Mutations in a helical minibinder designed against a Pseudoflavonifractor protein

The starting design is an 80-residue minibinder that lays two helices against its target, a DNA primase/nucleoside triphosphatase C-terminal domain-containing protein from Pseudoflavonifractor. All structures are computed, and so is every judgment of whether a mutation strengthens, weakens or maintains binding.

Target sequence: MERGLEEPEAVRTAVDEYQRSSDRIAEFVGEVLEQDTAGEERLMYFYGLYKDWGLENGQKPYGSRAFAQGLERLGIHSVRGRPRNGGSPTTLVRGYRATWAG

Starting design: SRRIIRIIERIMEILRRILRELEEMLRAEEAREEEAAKKKKKKKKKETPLSRMLNRILIPLRRIYFRLNRILKALKAAAA

Modelled complex:
């Protein structure tokens, strides 16, 4: 431990939460999503899938901010832009699709 | 057993096709809603009855798919 004697409990708890959220989100990505070079989806669409998946698998889903951060940690980046189908600019995730879209 | 695994895989394949078709229908309807909102210079699209119905159907179908996938994983792990 870099700061053993003075490390606050809050720091240890935050590290544990960070690791746990990454593991759960990685599981979701591996089970529900697949890579698609042409893929583009609204972040909130994937988050909706994540919530339904988590509840069905007996997991408490994290909030959308933590979900987006978890995707970023996995190298799944989001960008603000206008969806191809039109509509207002929103947060988009490229390079992935739901497994049933293929 | 291997037979049960095959049956679940077949069911999941059918479910994937249904999910894809229903989501395509929903996206097409949402695009019409966005276009209608644009014509009326509204900030927010209005959900149509079709869009509402598709959303109501998709939730339980996705949950069934996720449940079957969980069962399939457990069966495959037990067979390993």
């Amino acid at each position: 431990m870099e700061r053993g004697l003075e490390e606050p409990e809050a720091v240890r708890t935050a590290v544990d939460e960070y690791q746990r959220s990454s593991d759960r989100i990685a599981e979701f990505v591996g089970e529900v999503l697949e890579q698609d070079t042409a893929g583009e989806e609204r972040l909130m669409y994937f988050y909706g899938l994540y919530k339904d998946w988590g509840l069905e698998n007996g997991q408490k889903p994290y909030g959308s901010r933590a979900f987006a951060q978890g995707l970023e940690r996995l190298g799944i980046h989001s960008v603000r832009g206008r969806p191809r189908n039109g509509g207002s600019p929103t947060t988009l995730v490229r390079g992935y699709r739901a497994t049933w879209a293929g | 057993s291997r037979r049960i695994i095959r049956i679940i895989e077949r069911i999941m394949e059918i479910l994937r096709r249904i999910l894809r078709e229903l989501e395509e229908m929903l996206r097409a309807e949402e695009a019409r809603e966005e276009e209608a909102a644009k014509k009326k210079k509204k900030k927010k699209k209005k959900e149509t009855p079709l869009s509402r119905m598709l959303n109501r159907i998709l939730i339980p179908l996705r949950r069934i798919y996720f449940r079957l996938n969980r069962i399939l994983k457990a069966l495959k792990a037990a067979a390993a």

The binder's Arg16, Leu19 and Glu23 in the first helix and Arg62, Tyr65 and Phe66 in the second surround the target's Trp100. Arg63, Arg67 and Lys73 of the second helix pair with the target's Glu56 and Glu31. Each mutant is compared with the template, the best design so far, which is initially the starting design.

With Ile59 changed to Lys, affinity for the target will probably stay about the same. The binder's Ile59, in the second helix, only grazes the target's Asp52, whereas lysine lies against it and forms a salt bridge. Elsewhere, the binder's Arg20 loses a hydrogen bond to the backbone of target Gly102. The added charge pair brings no evident net benefit, and the template is unchanged.

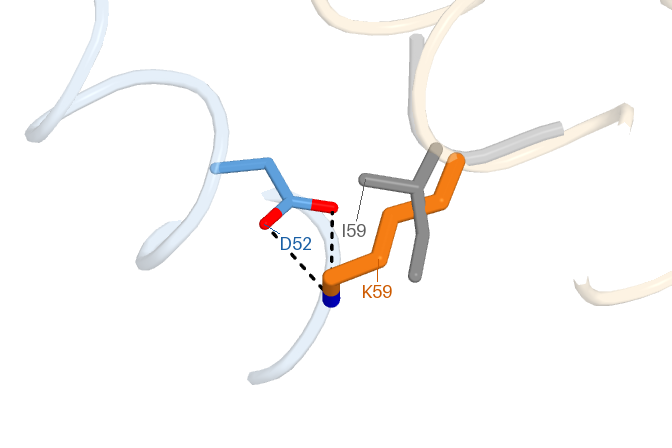
Ile59 to Lys beside target Asp52, with the old side chain gray, the new one orange and target residues blue. Each close-up shows one of several predicted models, with close polar atoms joined by dashes; the text counts only contacts that most of the models share.

The mutant combining Arg16 to Asn and Phe66 to Tyr has an estimated affinity far below the template's. Asn16 keeps arginine's contact with target Trp100 but not with Thr99. Tyr66 retains phenylalanine's contacts with target Val32, Asp52, Trp53, Glu56 and Trp100, and adds a hydrogen bond to the Leu49 backbone. The binder's Arg63 switches its salt bridge from target Glu56 to Asp52. Asparagine's poor fit to helices may contribute, but this mutant alone cannot separate the two mutations.

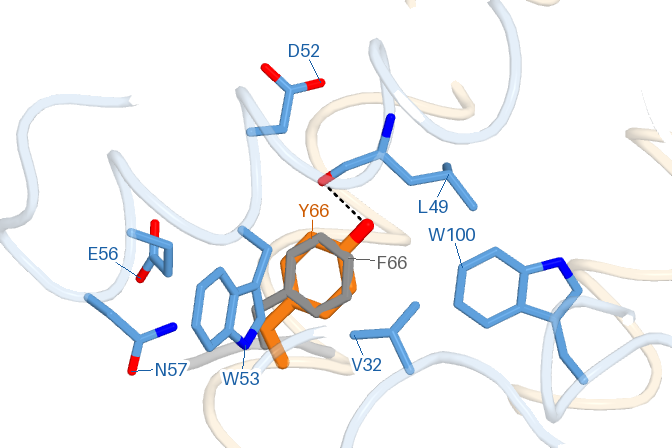
Phe66 to Tyr among target Val32, Leu49, Asp52, Trp53, Glu56, Asn57 and Trp100.

The predicted outcome of Arg16 to Ala with Arg17 to Pro is a large loss of target engagement. Ala16 touches target Trp100 but not Thr99, and position 17 has no stable target contact before or after. The binder's Arg20 loses its bond to target Gly102, and Phe66 parts from target Glu56. Proline lacks the backbone hydrogen that a helix needs, so distortion of the first helix is a plausible cause.

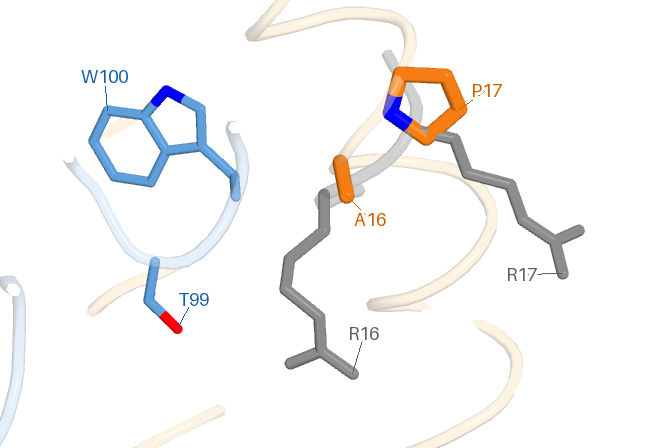
Arg16 to Ala and Arg17 to Pro, with target Thr99 and Trp100.

For Arg67 to Tyr with Lys73 to His, the binding outlook is likely to be strongly negative. Arg67 rests against target Glu56 in a salt bridge, while tyrosine scarcely reaches it. His73 has no lasting contact to replace the salt bridge from Lys73 to target Glu31. Both mutations remove positive charge opposite an acidic surface, which probably explains the loss, although their shares are unknown.

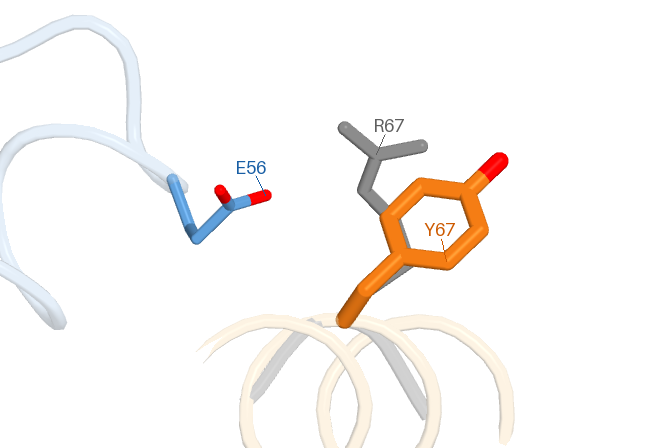
Arg67 to Tyr beside target Glu56.

Applied together, Glu23 to Met and Glu30 to Ala are predicted to be highly detrimental to binding. The binder's Glu23 touches and hydrogen bonds to both Tyr45 and Trp100 of the target, whereas methionine keeps only a nonpolar contact with Tyr45. Ala30 gives up a marginal contact with target Arg42, and the binder's Arg20 leaves target Ala101. The lost hydrogen bonds are the likelier cause, since methionine cannot match a carboxylate as a partner for the tyrosine hydroxyl and indole NH.

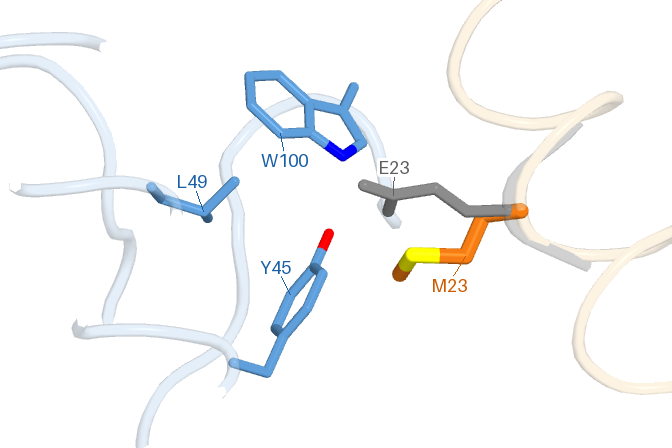
Glu23 to Met with target Tyr45, Leu49 and Trp100.

If Phe66 alone is changed to Tyr, affinity will probably hold steady. Tyrosine again preserves the ring's contacts and hydrogen bonds to the backbone of target Leu49, without apparent advantage, so the template stands. The earlier predicted loss with Asn16 and Tyr66 therefore seems to come from the asparagine or from the combination.

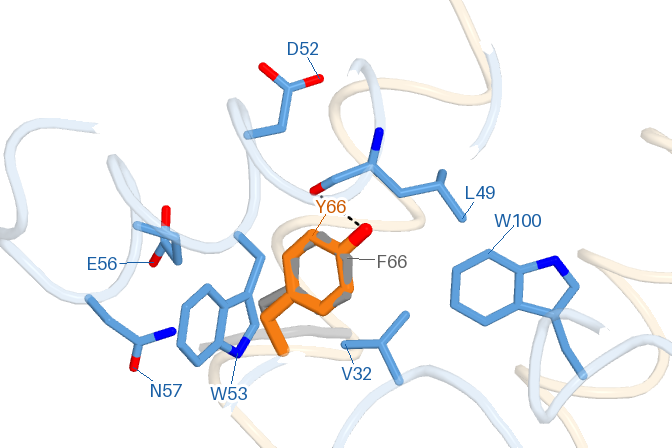
Phe66 to Tyr with target Val32, Leu49, Asp52, Trp53, Glu56, Asn57 and Trp100.

The mutant carrying Leu19 to Ala and Ile59 to Leu is estimated to bind much more weakly than the template. Ala19 still touches target Trp100, and Leu59 brushes target Asp52 as isoleucine does, so the contacts do not explain the drop. One possibility is that alanine leaves a gap beside the indole or between the binder's helices.

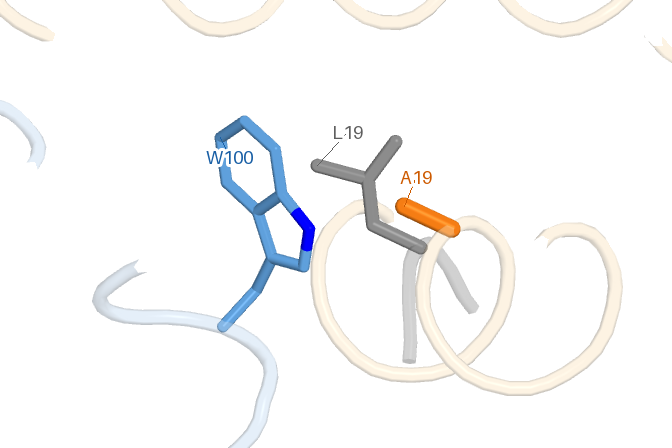
Leu19 to Ala beside target Trp100.

The computed outcome of Ile59 to Ser is an improvement in target engagement. Serine replaces a glancing nonpolar contact with a hydrogen bond to target Asp52, and the binder's Arg62 gains a salt bridge to the same residue. A small hydroxyl may suit this carboxylate by bonding to it while leaving room for the arginine, which the longer lysine might not do. This mutant becomes the template.

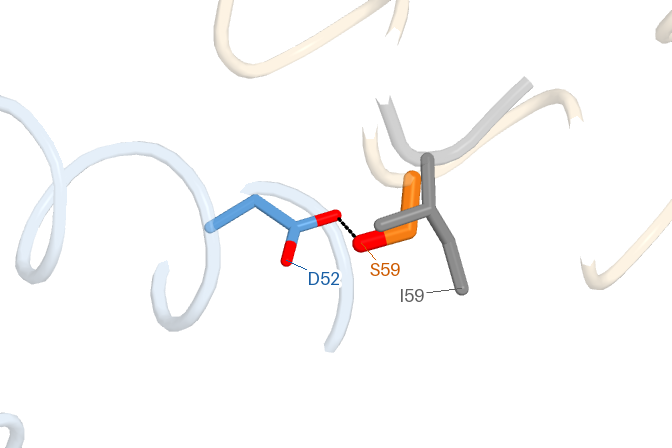
Ile59 to Ser beside target Asp52.

Arg16 to Glu with Phe66 to Leu has a binding outlook that is likely negative. Glu16 touches target Trp100, as Arg16 does in this template. Leu66 keeps target Val32 and Trp100 but loses Asp52, Trp53 and Glu56. Either the lost contact with Trp53 or a new negative charge facing a largely acidic site could be responsible, and the mutant is set aside.

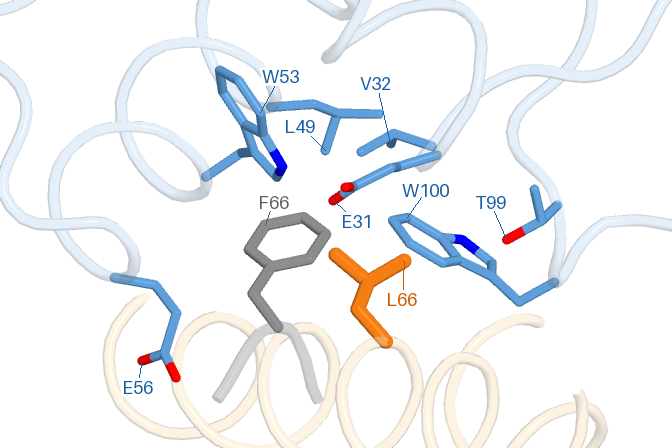
Phe66 to Leu among target Glu31, Val32, Leu49, Trp53, Glu56, Thr99 and Trp100.

In this binder, Ala28 to Lys is predicted to be neutral for binding. Neither side chain at this position in the first helix makes a persistent target contact, which is consistent with the lack of effect. Ala28 is retained.

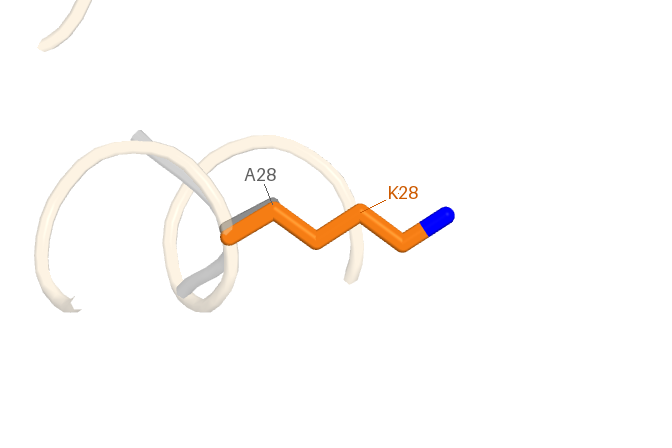
Ala28 to Lys, with no target residue near enough to be drawn.

With Arg16 changed to Ala and Phe66 to Ile, affinity will probably increase. Ala16 maintains contact with target Trp100. Ile66 touches only target Val32 and Trp53, giving up Asp52, Glu56 and Trp100. The binder's Arg20 now lies against target Trp100 and its Arg70 against target Glu31, while its Glu30 loses a salt bridge to target Arg42. Smaller side chains may let their neighbors settle closer, but neither mutation can be credited alone. Both enter the template, and the tolerance of Ala16 points to proline as the cause of the earlier loss with Ala16 and Pro17.

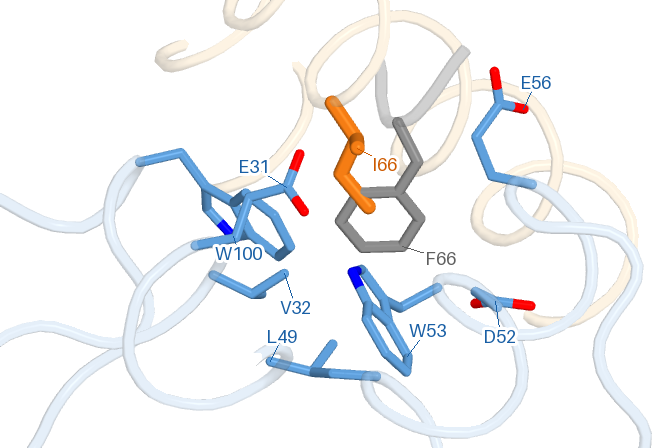
Phe66 to Ile among target Glu31, Val32, Leu49, Asp52, Trp53, Glu56 and Trp100.

The mutant with Tyr65 to Trp and Ile66 to Met has an estimated affinity close to the template's. Trp65 adds target Thr99 to tyrosine's contact with Trp100, and Met66 adds Asp52 while keeping Val32 and Trp53. The binder's Arg70 gains a salt bridge to target Glu27 but no longer rests against Glu31. The extra reach brings no apparent gain, and neither mutation is kept.

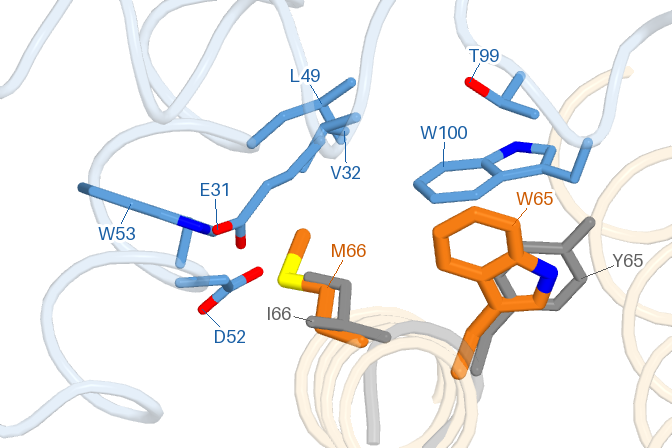
Tyr65 to Trp and Ile66 to Met with target Glu31, Val32, Leu49, Asp52, Trp53, Thr99 and Trp100.

For Arg20 to Gln with Arg70 to Val, the predicted outcome is a loss of engagement. Gln20 keeps the contact with target Ala101 and the hydrogen bond to the Trp100 backbone, but no longer lies against that tryptophan. Val70 touches target Glu31 without arginine's salt bridge to it or hydrogen bond to Asn57. The salt bridge from binder Arg62 to target Asp52 also disappears. New backbone hydrogen bonds elsewhere apparently fail to offset these losses.

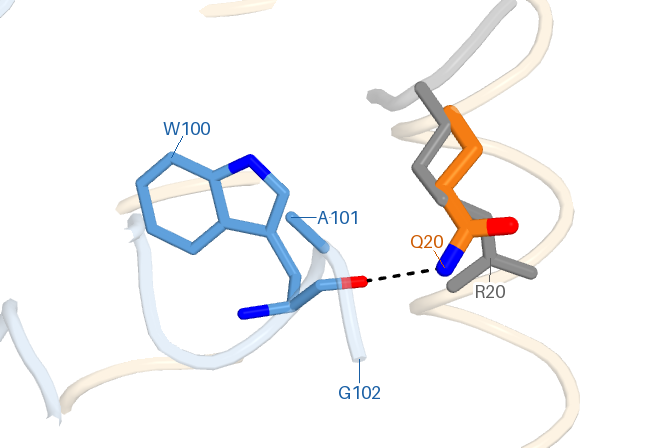
Arg20 to Gln with target Trp100, Ala101 and Gly102.

The binding outlook for Ile66 to Met alone is likely neutral. Methionine keeps target Val32 and Trp53 and also reaches Asp52 and Trp100. The binder's Asn69 gains a hydrogen bond to the backbone of target Glu31, while Arg70 stops resting against that residue. These changes may roughly cancel, and Ile66 stays in the template.

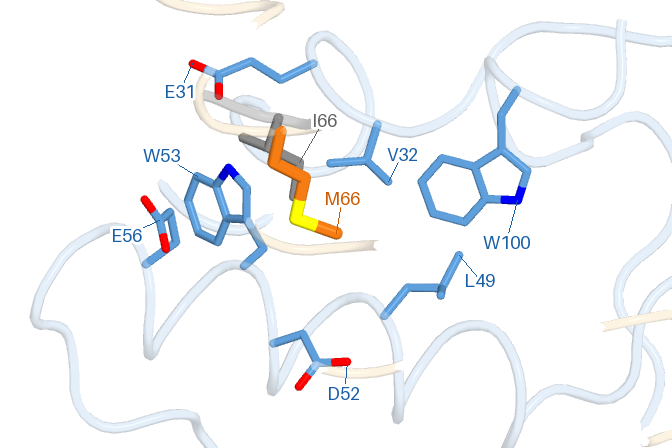
Ile66 to Met among target Glu31, Val32, Leu49, Asp52, Trp53, Glu56 and Trp100.

Introduced together, Ala16 to Met and Arg70 to Lys are predicted to be detrimental to binding. Met16 touches target Trp100, as alanine does. Lys70 preserves the salt bridge to target Glu31 and the hydrogen bond to Asn57, but loses arginine's close fit against Glu31. That fit also loosens in the neutral Met66 mutants, so the contacts offer no clear explanation, and added bulk at position 16 may contribute.

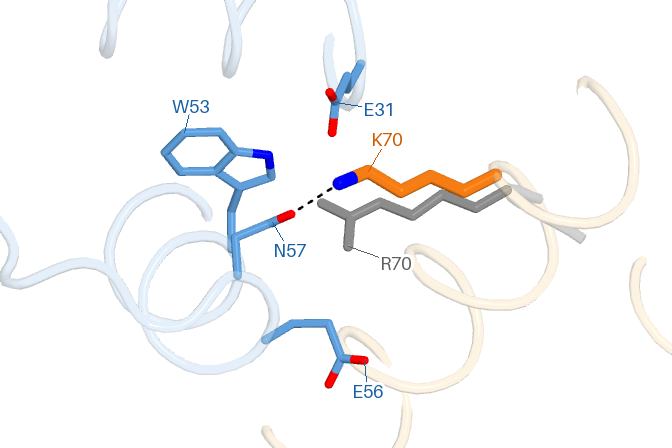
Arg70 to Lys with target Glu31, Trp53, Glu56 and Asn57.

If the binder's Glu30 and Ala31 are both changed to Ile, affinity will probably rise. Neither original residue has a stable target contact in this template. Ile30 lies against Arg42 in a target strand, and Ile31 against the target loop formed by Asn85, Gly86 and Gly87. Together they appear to extend the interface along the first helix, since nonpolar side chains can cover an arginine's aliphatic stem and the open backbone of glycines. Both are carried forward.

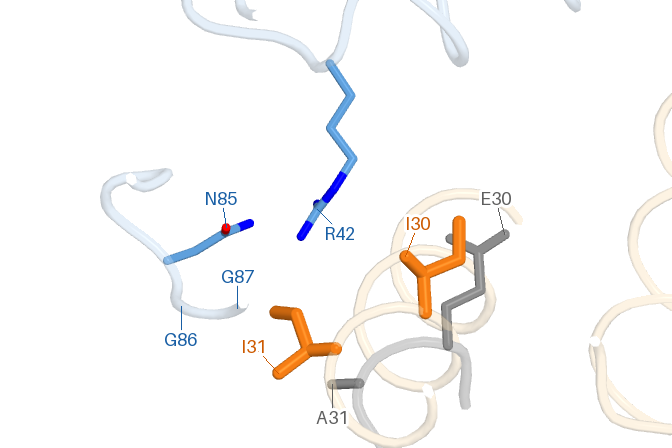
Glu30 to Ile and Ala31 to Ile with target Arg42, Asn85, Gly86 and Gly87.

This mutant is the best design overall, with a confidently modelled interface and predicted binding far better than that of the starting design. It carries Ala16, Ile30, Ile31, Ser59 and Ile66.

Final design: SRRIIRIIERIMEILARILRELEEMLRAEIIREEEAAKKKKKKKKKETPLSRMLNRILSPLRRIYIRLNRILKALKAAAA

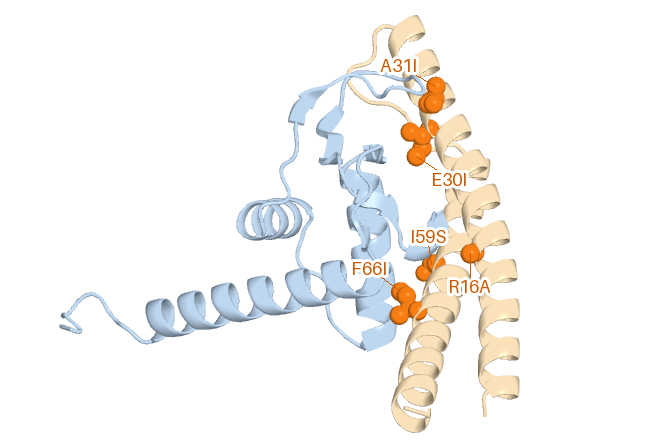
The final complex, with the target pale blue, the binder pale orange and side chains that differ from the start as orange spheres.

The predictions favor a binder that encloses the target's Trp100 with Ala16, Leu19, Arg20, Arg62 and Tyr65, and uses Glu23 to hydrogen bond to it and to target Tyr45. Opposite the target's acidic Glu31, Asp52 and Glu56, they favor arginines at binder positions 62, 63, 67 and 70, with a small hydrogen-bonding serine at 59. Position 66 suits a hydrophobic side chain that reaches both Val32 and Trp53 of the target, and it need not be aromatic. Isoleucines at binder positions 30 and 31 are favored as a pair against target Arg42 and the glycine loop.

The predictions discourage proline within the first helix, shrinking Leu19, replacing Glu23 with a nonpolar residue and removing the second helix's positive charges, although each of these is inferred from a double mutant. Additional contacts alone, as with Lys59, Tyr66 or Met66, bring no predicted gain.